# Minibinder variants against the barnase inhibitor

A phenylalanine at the end of a helix is the most distinctive residue of this site on the barnase inhibitor, a bacterial protein. In the starting design, a 94-residue minibinder, side chains from helices 3 and 4 gather around its ring. All structures and binding changes here come from computational prediction, and none is measured.

Target sequence: MKLKKLSIDFSYIKTADEFHNAMKVLFGFPDFYGMNFNAFNDCLNSLRYPEDGMSSIQLKKDECLLLEVKKIDHISDELRYNFLLSIKTVNYGSISFGDNPLIYLLLD

Starting binder: SPGVSPEDQKIFEKLEAAHDKLKEKLKKLKPEERKKVLKERAEDFIKKVRKVKEKDKKDLLAVLRKMANSLFKAFPDNGESIKEFFKQLYKASQ

In silico complex, binder last:
């Protein structure tokens, strides 16, 4: 199993729009990214499916993302809840279909 | 979908209809009751999945992933039971 590492610092994220723009930049989501958690989940679910064209970050089937998140307590409770729910949901989706978890969180 | 056999397209429609019915039933239940219903309904879905031809397996998995994502979003407290339900369907598709 190989890990690709990404890092993000939540210190400067105050709004949902700022959160989703940070995710768009970090993952290279397309210009039509919907700026909501349904769109976030759809784009994350596509990380192992390069034909979908939903991210500049592309994982092979045997690769997992190590996502380092600094200052996770800085963002609102609602944003934090939905962010963590998205990670859990996409991981359950990967495991359901015989793949390794998609994303491992490193909280720093 | 273009390229999917008529027989398998009908199976996909039956899976989607069964999924919609299951989702509506689960909305009316408490989390522990949802776990039981998911376990009880798995065999009906498995039987349908087994009928899909190898050539249409990629399209089947796309249908199943869409169904799984819908249930994970709707029932966050039941993620593990939903995972186990779809693992059985995935295994049956292999």
């Amino acid at each position: 199993m190989k890990l690709k590492k990404l890092s993000i610092d939540f210190s400067y994220i105050k709004t949902a729009d700022e959160f989703h723009n940070a995710m768009k930049v970090l993952f290279g989501f397309p210009d039509f990214y919907g700026m909501n958690f349904n769109a976030f989940n759809d784009c994350l679910n596509s990380l192992r499916y390069p034909e979908d064209g939903m991210s500049s970050i592309q994982l092979k089937k045997d690769e997992c993302l190590l996502l380092e998140v600094k200052k996770i307590d800085h963002i609102s409770d609602e944003l934090r809840y939905n962010f963590l729910l998205s990670i859990k949901t996409v991981n359950y989706g990967s495991i359901s279909f015989g793949d390794n978890p998609l994303i491992y969180l490193l909280l720093d | 979908s273009p390229g999917v056999s008529p027989e398998d397209q009908k199976i996909f429609e039956k899976l989607e209809a069964a999924h919609d019915k299951l989702k509506e039933k689960l909305k009316k239940l408490k989390p522990e009751e949802r776990k039981k219903v998911l376990k009880e309904r798995a065999e009906d879905f498995i039987k349908k999945v087994r009928k899909v031809k190898e050539k249409d397996k990629k399209d089947l998995l796309a249908v199943l992933r869409k169904m799984a994502n819908s249930l994970f979003k709707a029932f966050p407290d039941n993620g593990e039971s939903i995972k186990e339900f779809f693992k059985q369907l995935y295994k049956a598709s292999q």

That phenylalanine is target F97, and it meets binder L64, R65, A68, F86 and Y90. Nearby, binder F72 and K83 lie against target Y92. Each mutant carries substitutions in the binder and is compared with the running best, initially the starting design.

## E80→D, K83→A and K87→S

On helix 4, E80 grazes target Y92, K83 lies against target Y92 and I95, and K87 rests on target S96. Introducing the three substitutions lowers predicted affinity, so the starting design stays.

D80 and A83 both contact target Y92, and the A83 backbone hydrogen-bonds to target S96, which S87 hardly reaches. Shortening both lysines may leave this target helix less covered, though no single substitution can be blamed.

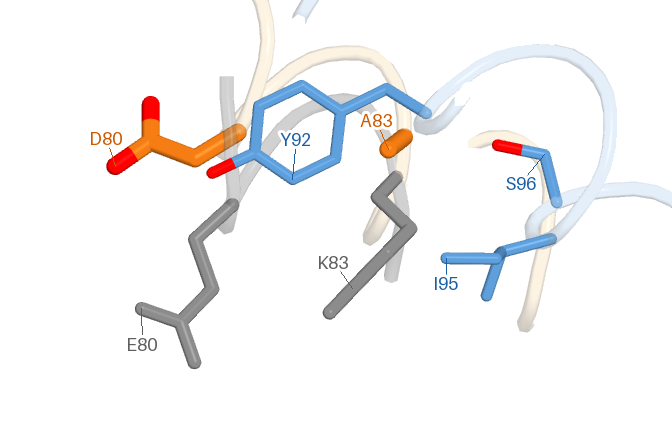
K83→A and E80→D, with old side chains in gray and new ones in orange, beside target Y92, I95 and S96 in blue. Each close-up shows one of several predicted models, with close polar atoms joined by dashes; only those that persist from model to model count as bonds in the text.

## Y90→L

Y90, on helix 4, sits against target F97 and G98. The predicted affinity of the leucine mutant comes out far behind the running best, and the tyrosine stays.

The complex can no longer be modelled reliably. Leucine is hydrophobic but has no flat ring, which suggests that shape matters beside target F97.

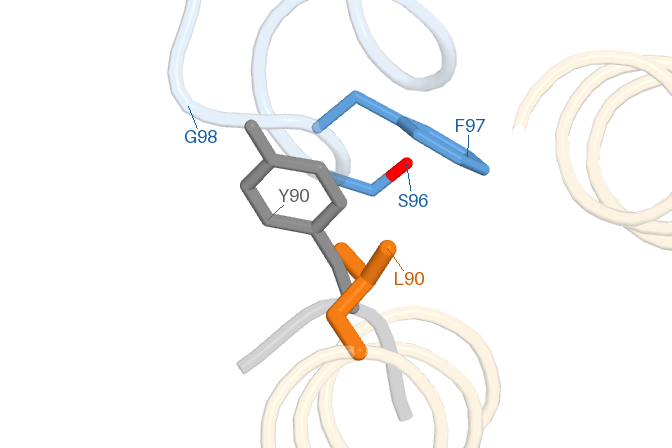
Y90→L beside target S96, F97 and G98.

## A68→L, K73→H and Y90→E

A68 on helix 3 and Y90 on helix 4 both contact target F97, while K73 on helix 3 skims target N38 and D42. The thing to know about this combination is that it greatly weakens the predicted interaction, and it is dropped.

No dependable binding geometry emerges. Exchanging the ring at position 90 for a carboxylate is a plausible cause, but the other substitutions may contribute.

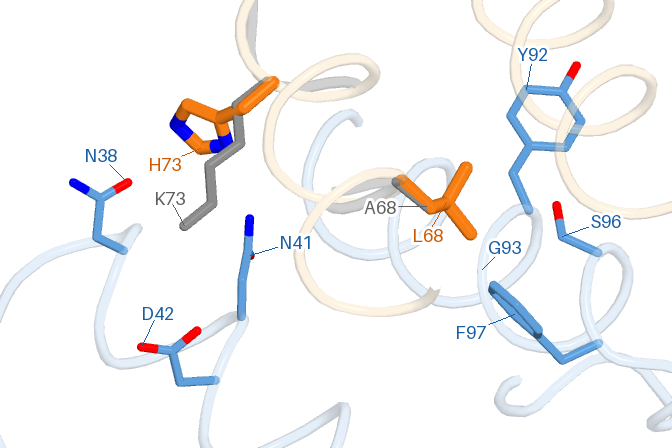
K73→H and A68→L, with the mutant laid onto the earlier design's pose, near target N38, D42 and F97.

## Y90→H

This mutant puts histidine in place of the tyrosine that meets target F97 and G98. Relative to the running best, the predicted association is about the same, so Y90 remains.

H90 lies against target F97 and hydrogen-bonds to its backbone. Elsewhere, binder N69 gains hydrogen bonds to target D42 and N45. A smaller, polar aromatic ring apparently supplies something that leucine cannot.

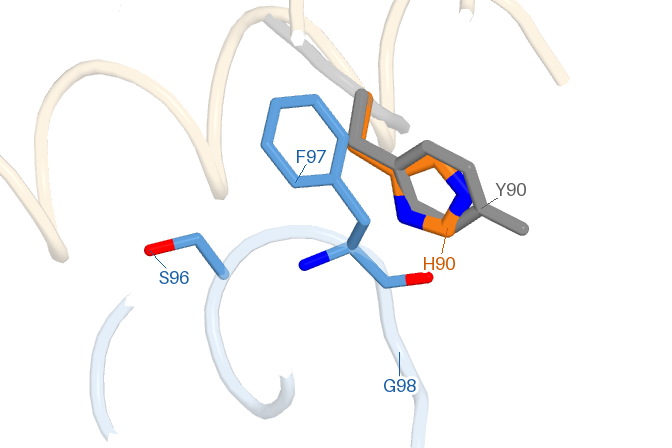
Y90→H beside target S96, F97 and G98.

## G79→L

G79, on helix 4, has no side chain and only brushes target Y92. The binder bearing leucine here is predicted to outperform the running best, and G79→L is carried forward.

L79 nestles against target K88, T89 and Y92. It probably fills space that glycine leaves empty, burying nonpolar surface beside the tyrosine ring. Leucine also generally suits a helix better than glycine does.

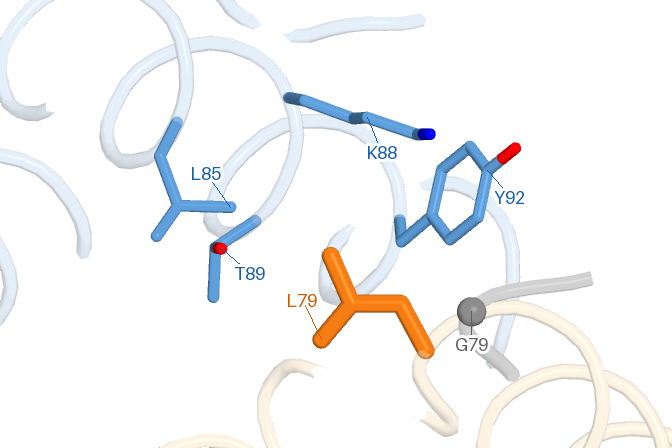
G79→L among target L85, K88, T89 and Y92.

## K83→E

In the running best, K83 leans on target Y92. Introducing glutamate keeps predicted affinity about level, and the substitution is not adopted.

E83 contacts target Y92 and S96. Among other shifts, binder N69 gains a hydrogen bond to target D42, while binder R65 loses a salt bridge to target D99. A positive charge at position 83 seems unnecessary.

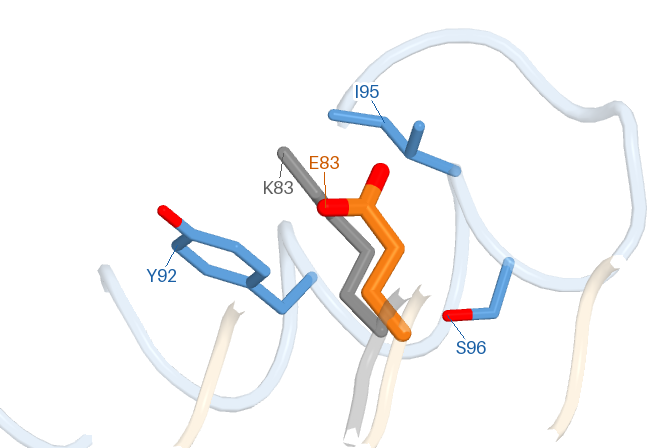
K83→E beside target Y92, I95 and S96.

## L64→N, P76→W and Y90→M

L64 on helix 3 and Y90 both press on target F97, and P76, in the loop between helices 3 and 4, just reaches target L85. Set against the running best, this mutant's predicted affinity comes out far behind, and none of the substitutions is kept.

The binder's placement becomes uncertain. Altering both of these partners of target F97 could account for the loss, as could a bulky tryptophan in the loop.

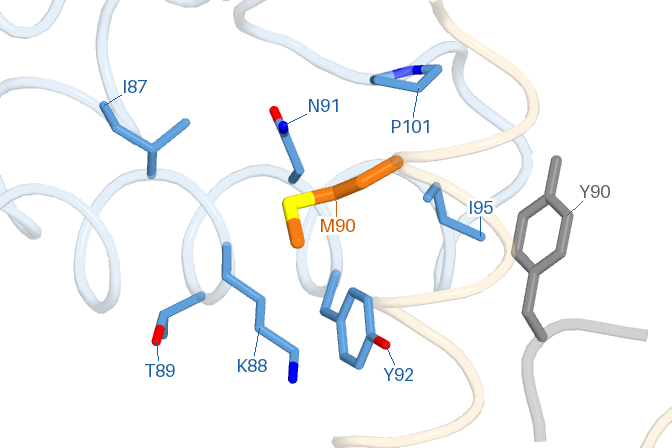
Y90→M, with the mutant laid onto the earlier design's pose, shown with target K88, T89, Y92 and I95.

## F72→M, K83→Q and K87→S

F72, on helix 3, covers target T89, Y92 and G93, while K83 meets target Y92 and K87 meets target S96. The thing to know about this set is that it strengthens the predicted interaction. All three substitutions join L79 in the running best.

M72 retains target Y92 and G93, Q83 spans target Y92, I95 and S96, and S87 makes only glancing contact. Binder P76 settles onto target L85 and binder N69 hydrogen-bonds to target D42, although binder R65 loses its salt bridge to target D99. Flexible methionine and neutral glutamine may let the helices seat better, but the credit belongs to the set.

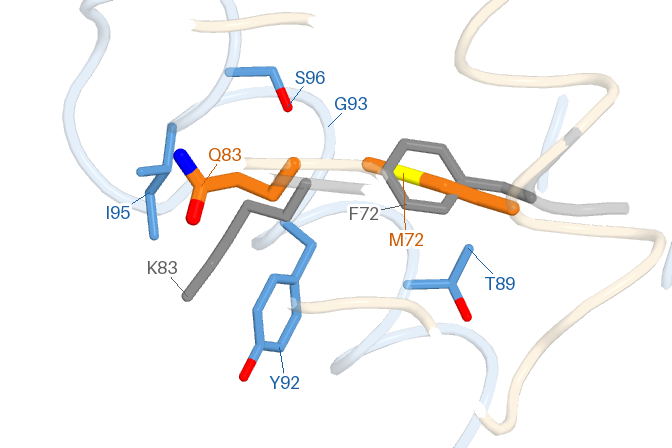
F72→M and K83→Q beside target T89, Y92, G93, I95 and S96.

## K73→N

K73 now rests on target N38 and forms a salt bridge with target D42. Relative to the running best, asparagine strengthens the predicted association, and K73→N is carried forward.

N73 still touches target N38 and hydrogen-bonds to target N41 and D42. Its short amide can both donate and accept hydrogen bonds, which may fit this polar patch better than a charge on a long, mobile chain.

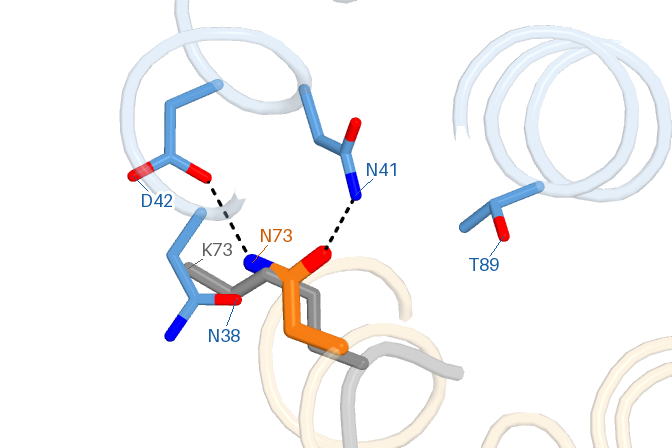
K73→N beside target N38, N41 and D42.

## L79→E

L79 occupies the space beside target K88, T89 and Y92. The binder bearing glutamate here is predicted to underperform the running best by a wide margin, so leucine stays.

E79 forms a salt bridge with target K88 and a hydrogen bond to target T89. However, binder M72 loses target Y92 and G93, and binder N73 loses its hydrogen bond to target N41. The new polar bonds probably fail to repay the disturbed packing and the cost of stripping water from a carboxylate.

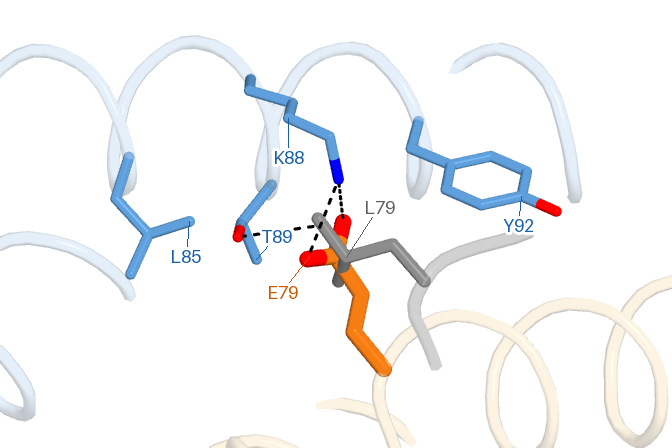
L79→E among target L85, K88, T89 and Y92.

## Q83→I

Q83 stretches across target Y92, I95 and S96. Introducing isoleucine sharply lowers predicted affinity, and glutamine is retained.

I83 keeps only target Y92, while binder M72 gains target T89. A branched, nonpolar side chain seems poorly suited to reaching along this helix toward the hydroxyl of target S96.

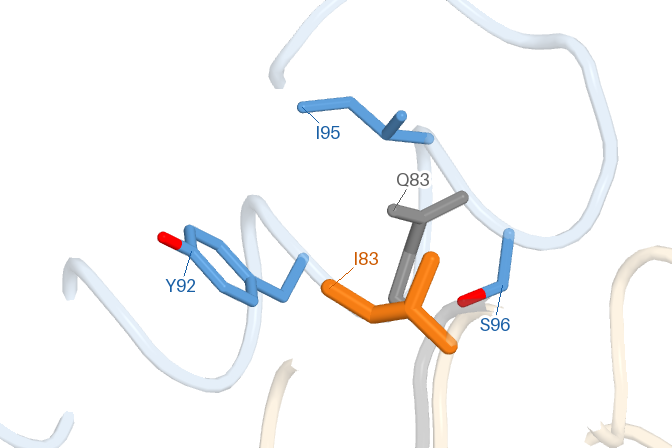
Q83→I beside target Y92, I95 and S96.

## N69→Y, L79→Y and E80→W

N69, on helix 3, hydrogen-bonds to target N45. L79 contacts target K88, T89 and Y92, and E80 lightly touches that same tyrosine. The mutant's predicted affinity comes out far behind the running best, and it is set aside.

There is no trustworthy model of its contacts. Three large aromatic side chains may crowd the interface, but their effects cannot be separated.

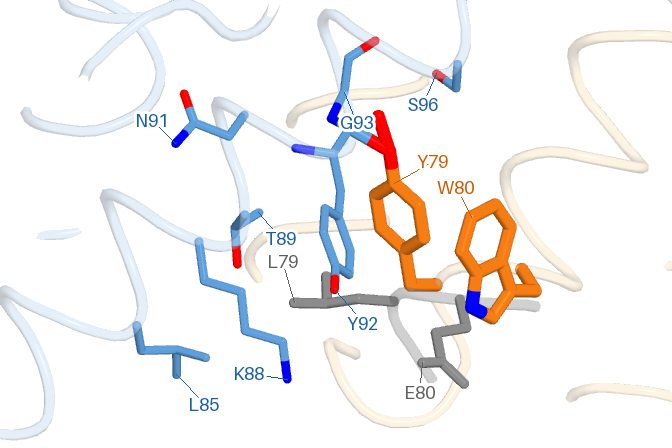
L79→Y and E80→W near target K88, T89 and Y92.

## Q83→S

Serine here replaces the glutamine lying along target Y92, I95 and S96. The thing to know about Q83→S is that it leaves the predicted interaction essentially alone, so Q83 stays.

S83 contacts target Y92 and hydrogen-bonds to target S96, which may make up for its shorter reach. Taken with lysine, glutamate and isoleucine, this suggests that polarity matters more than length here.

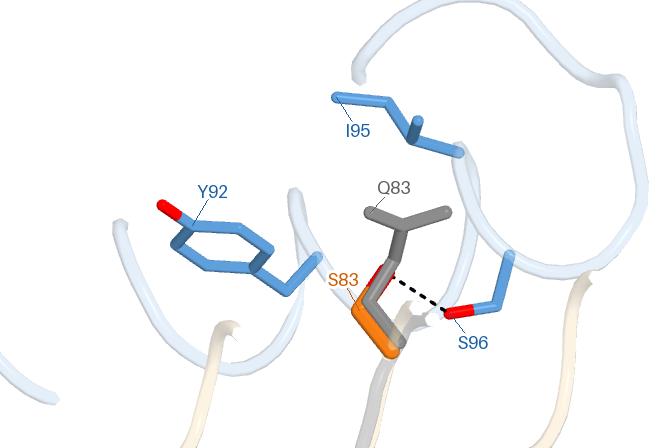
Q83→S beside target Y92, I95 and S96.

## A62→K, N69→Q and E80→D

A62, on helix 3, has no consistent contact with the target. N69 hydrogen-bonds to target N45, and E80 grazes target Y92. Relative to the running best, these substitutions hardly alter the predicted association and are not kept.

K62 likewise finds no steady partner, Q69 touches target N45 without the hydrogen bond, and D80 rests on target Y92. Binder R65 gains a salt bridge to target D52, so small gains and losses may cancel.

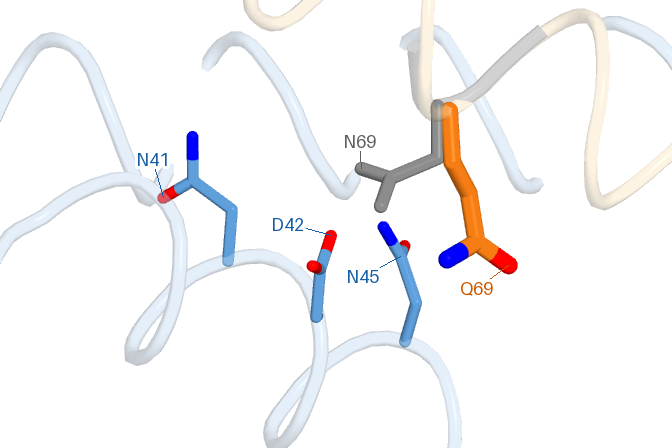
N69→Q beside target N41, D42 and N45.

## E80→D

This mutant shortens only E80, which sits at the fringe of target Y92. The binder bearing aspartate is predicted to perform like the running best, and E80 remains.

D80 also makes only faint contact, which probably explains the indifference. It hints that the first mutant's loss comes from its lysine substitutions, although the surrounding sequence differs.

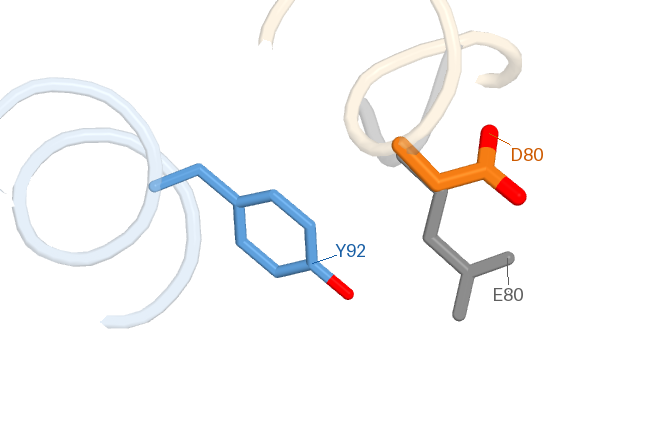
E80→D beside target Y92.

## A68→Q

The methyl group of A68 lies against target F97. Introducing glutamine keeps predicted affinity about where it is, and alanine stays.

Q68 retains target F97 and hydrogen-bonds to target S96 and the backbone of target G93. Binder R65 and M72 also gain contacts, while binder Q83 loses target I95. The contacts alone do not explain why this richer network brings no gain.

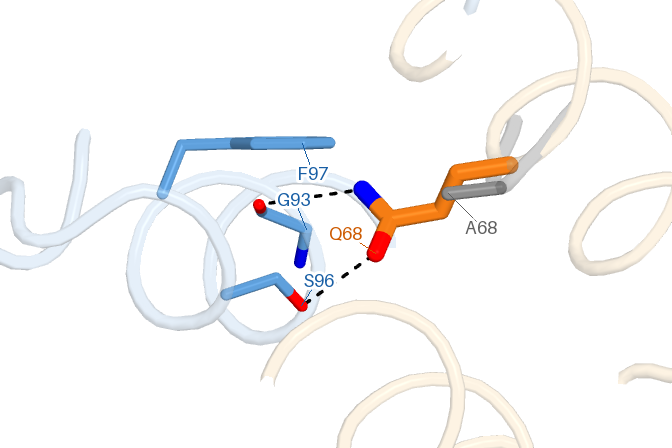
A68→Q beside target G93, S96 and F97.

## The overall best design

The best design carries F72→M, K73→N, G79→L, K83→Q and K87→S. Its predicted binding is far better than that of the start, and its interface is modelled with confidence.

Final binder: SPGVSPEDQKIFEKLEAAHDKLKEKLKKLKPEERKKVLKERAEDFIKKVRKVKEKDKKDLLAVLRKMANSLMNAFPDNLESIQEFFSQLYKASQ

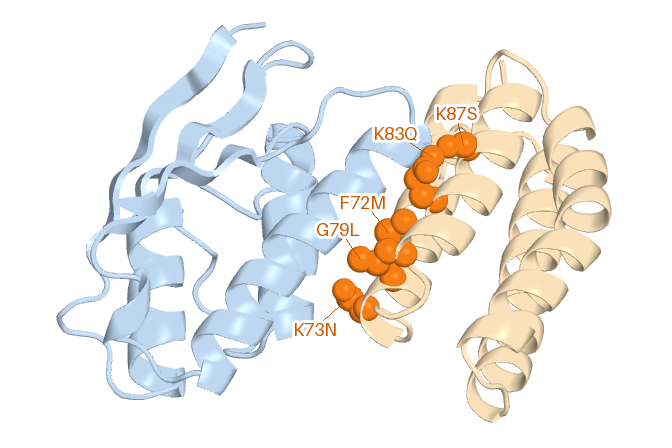
The whole final complex, with the target in pale blue, the binder in pale orange and the side chains that differ from the start as orange spheres.

## What this target wants from a binder

The predictions favor enclosing target F97 with binder L64, R65, A68, F86 and an aromatic ring at position 90, either tyrosine or histidine. Around target Y92, they favor leucine at binder position 79 and a polar residue at 83, such as glutamine or serine, that can reach target S96. Methionine fits at binder position 72, though its benefit is seen only in combination. At the polar patch of target N38, N41 and D42, they prefer asparagine to lysine at binder position 73.

Binder position 68 tolerates glutamine and position 80 tolerates aspartate, without predicted gain. The predictions argue against replacing the ring at 90 with leucine, putting glutamate at 79 or isoleucine at 83, and loading 69, 79 and 80 with large aromatics together. Overall, they favor preserving the packing around target Y92 and F97 over adding polar bonds at its expense.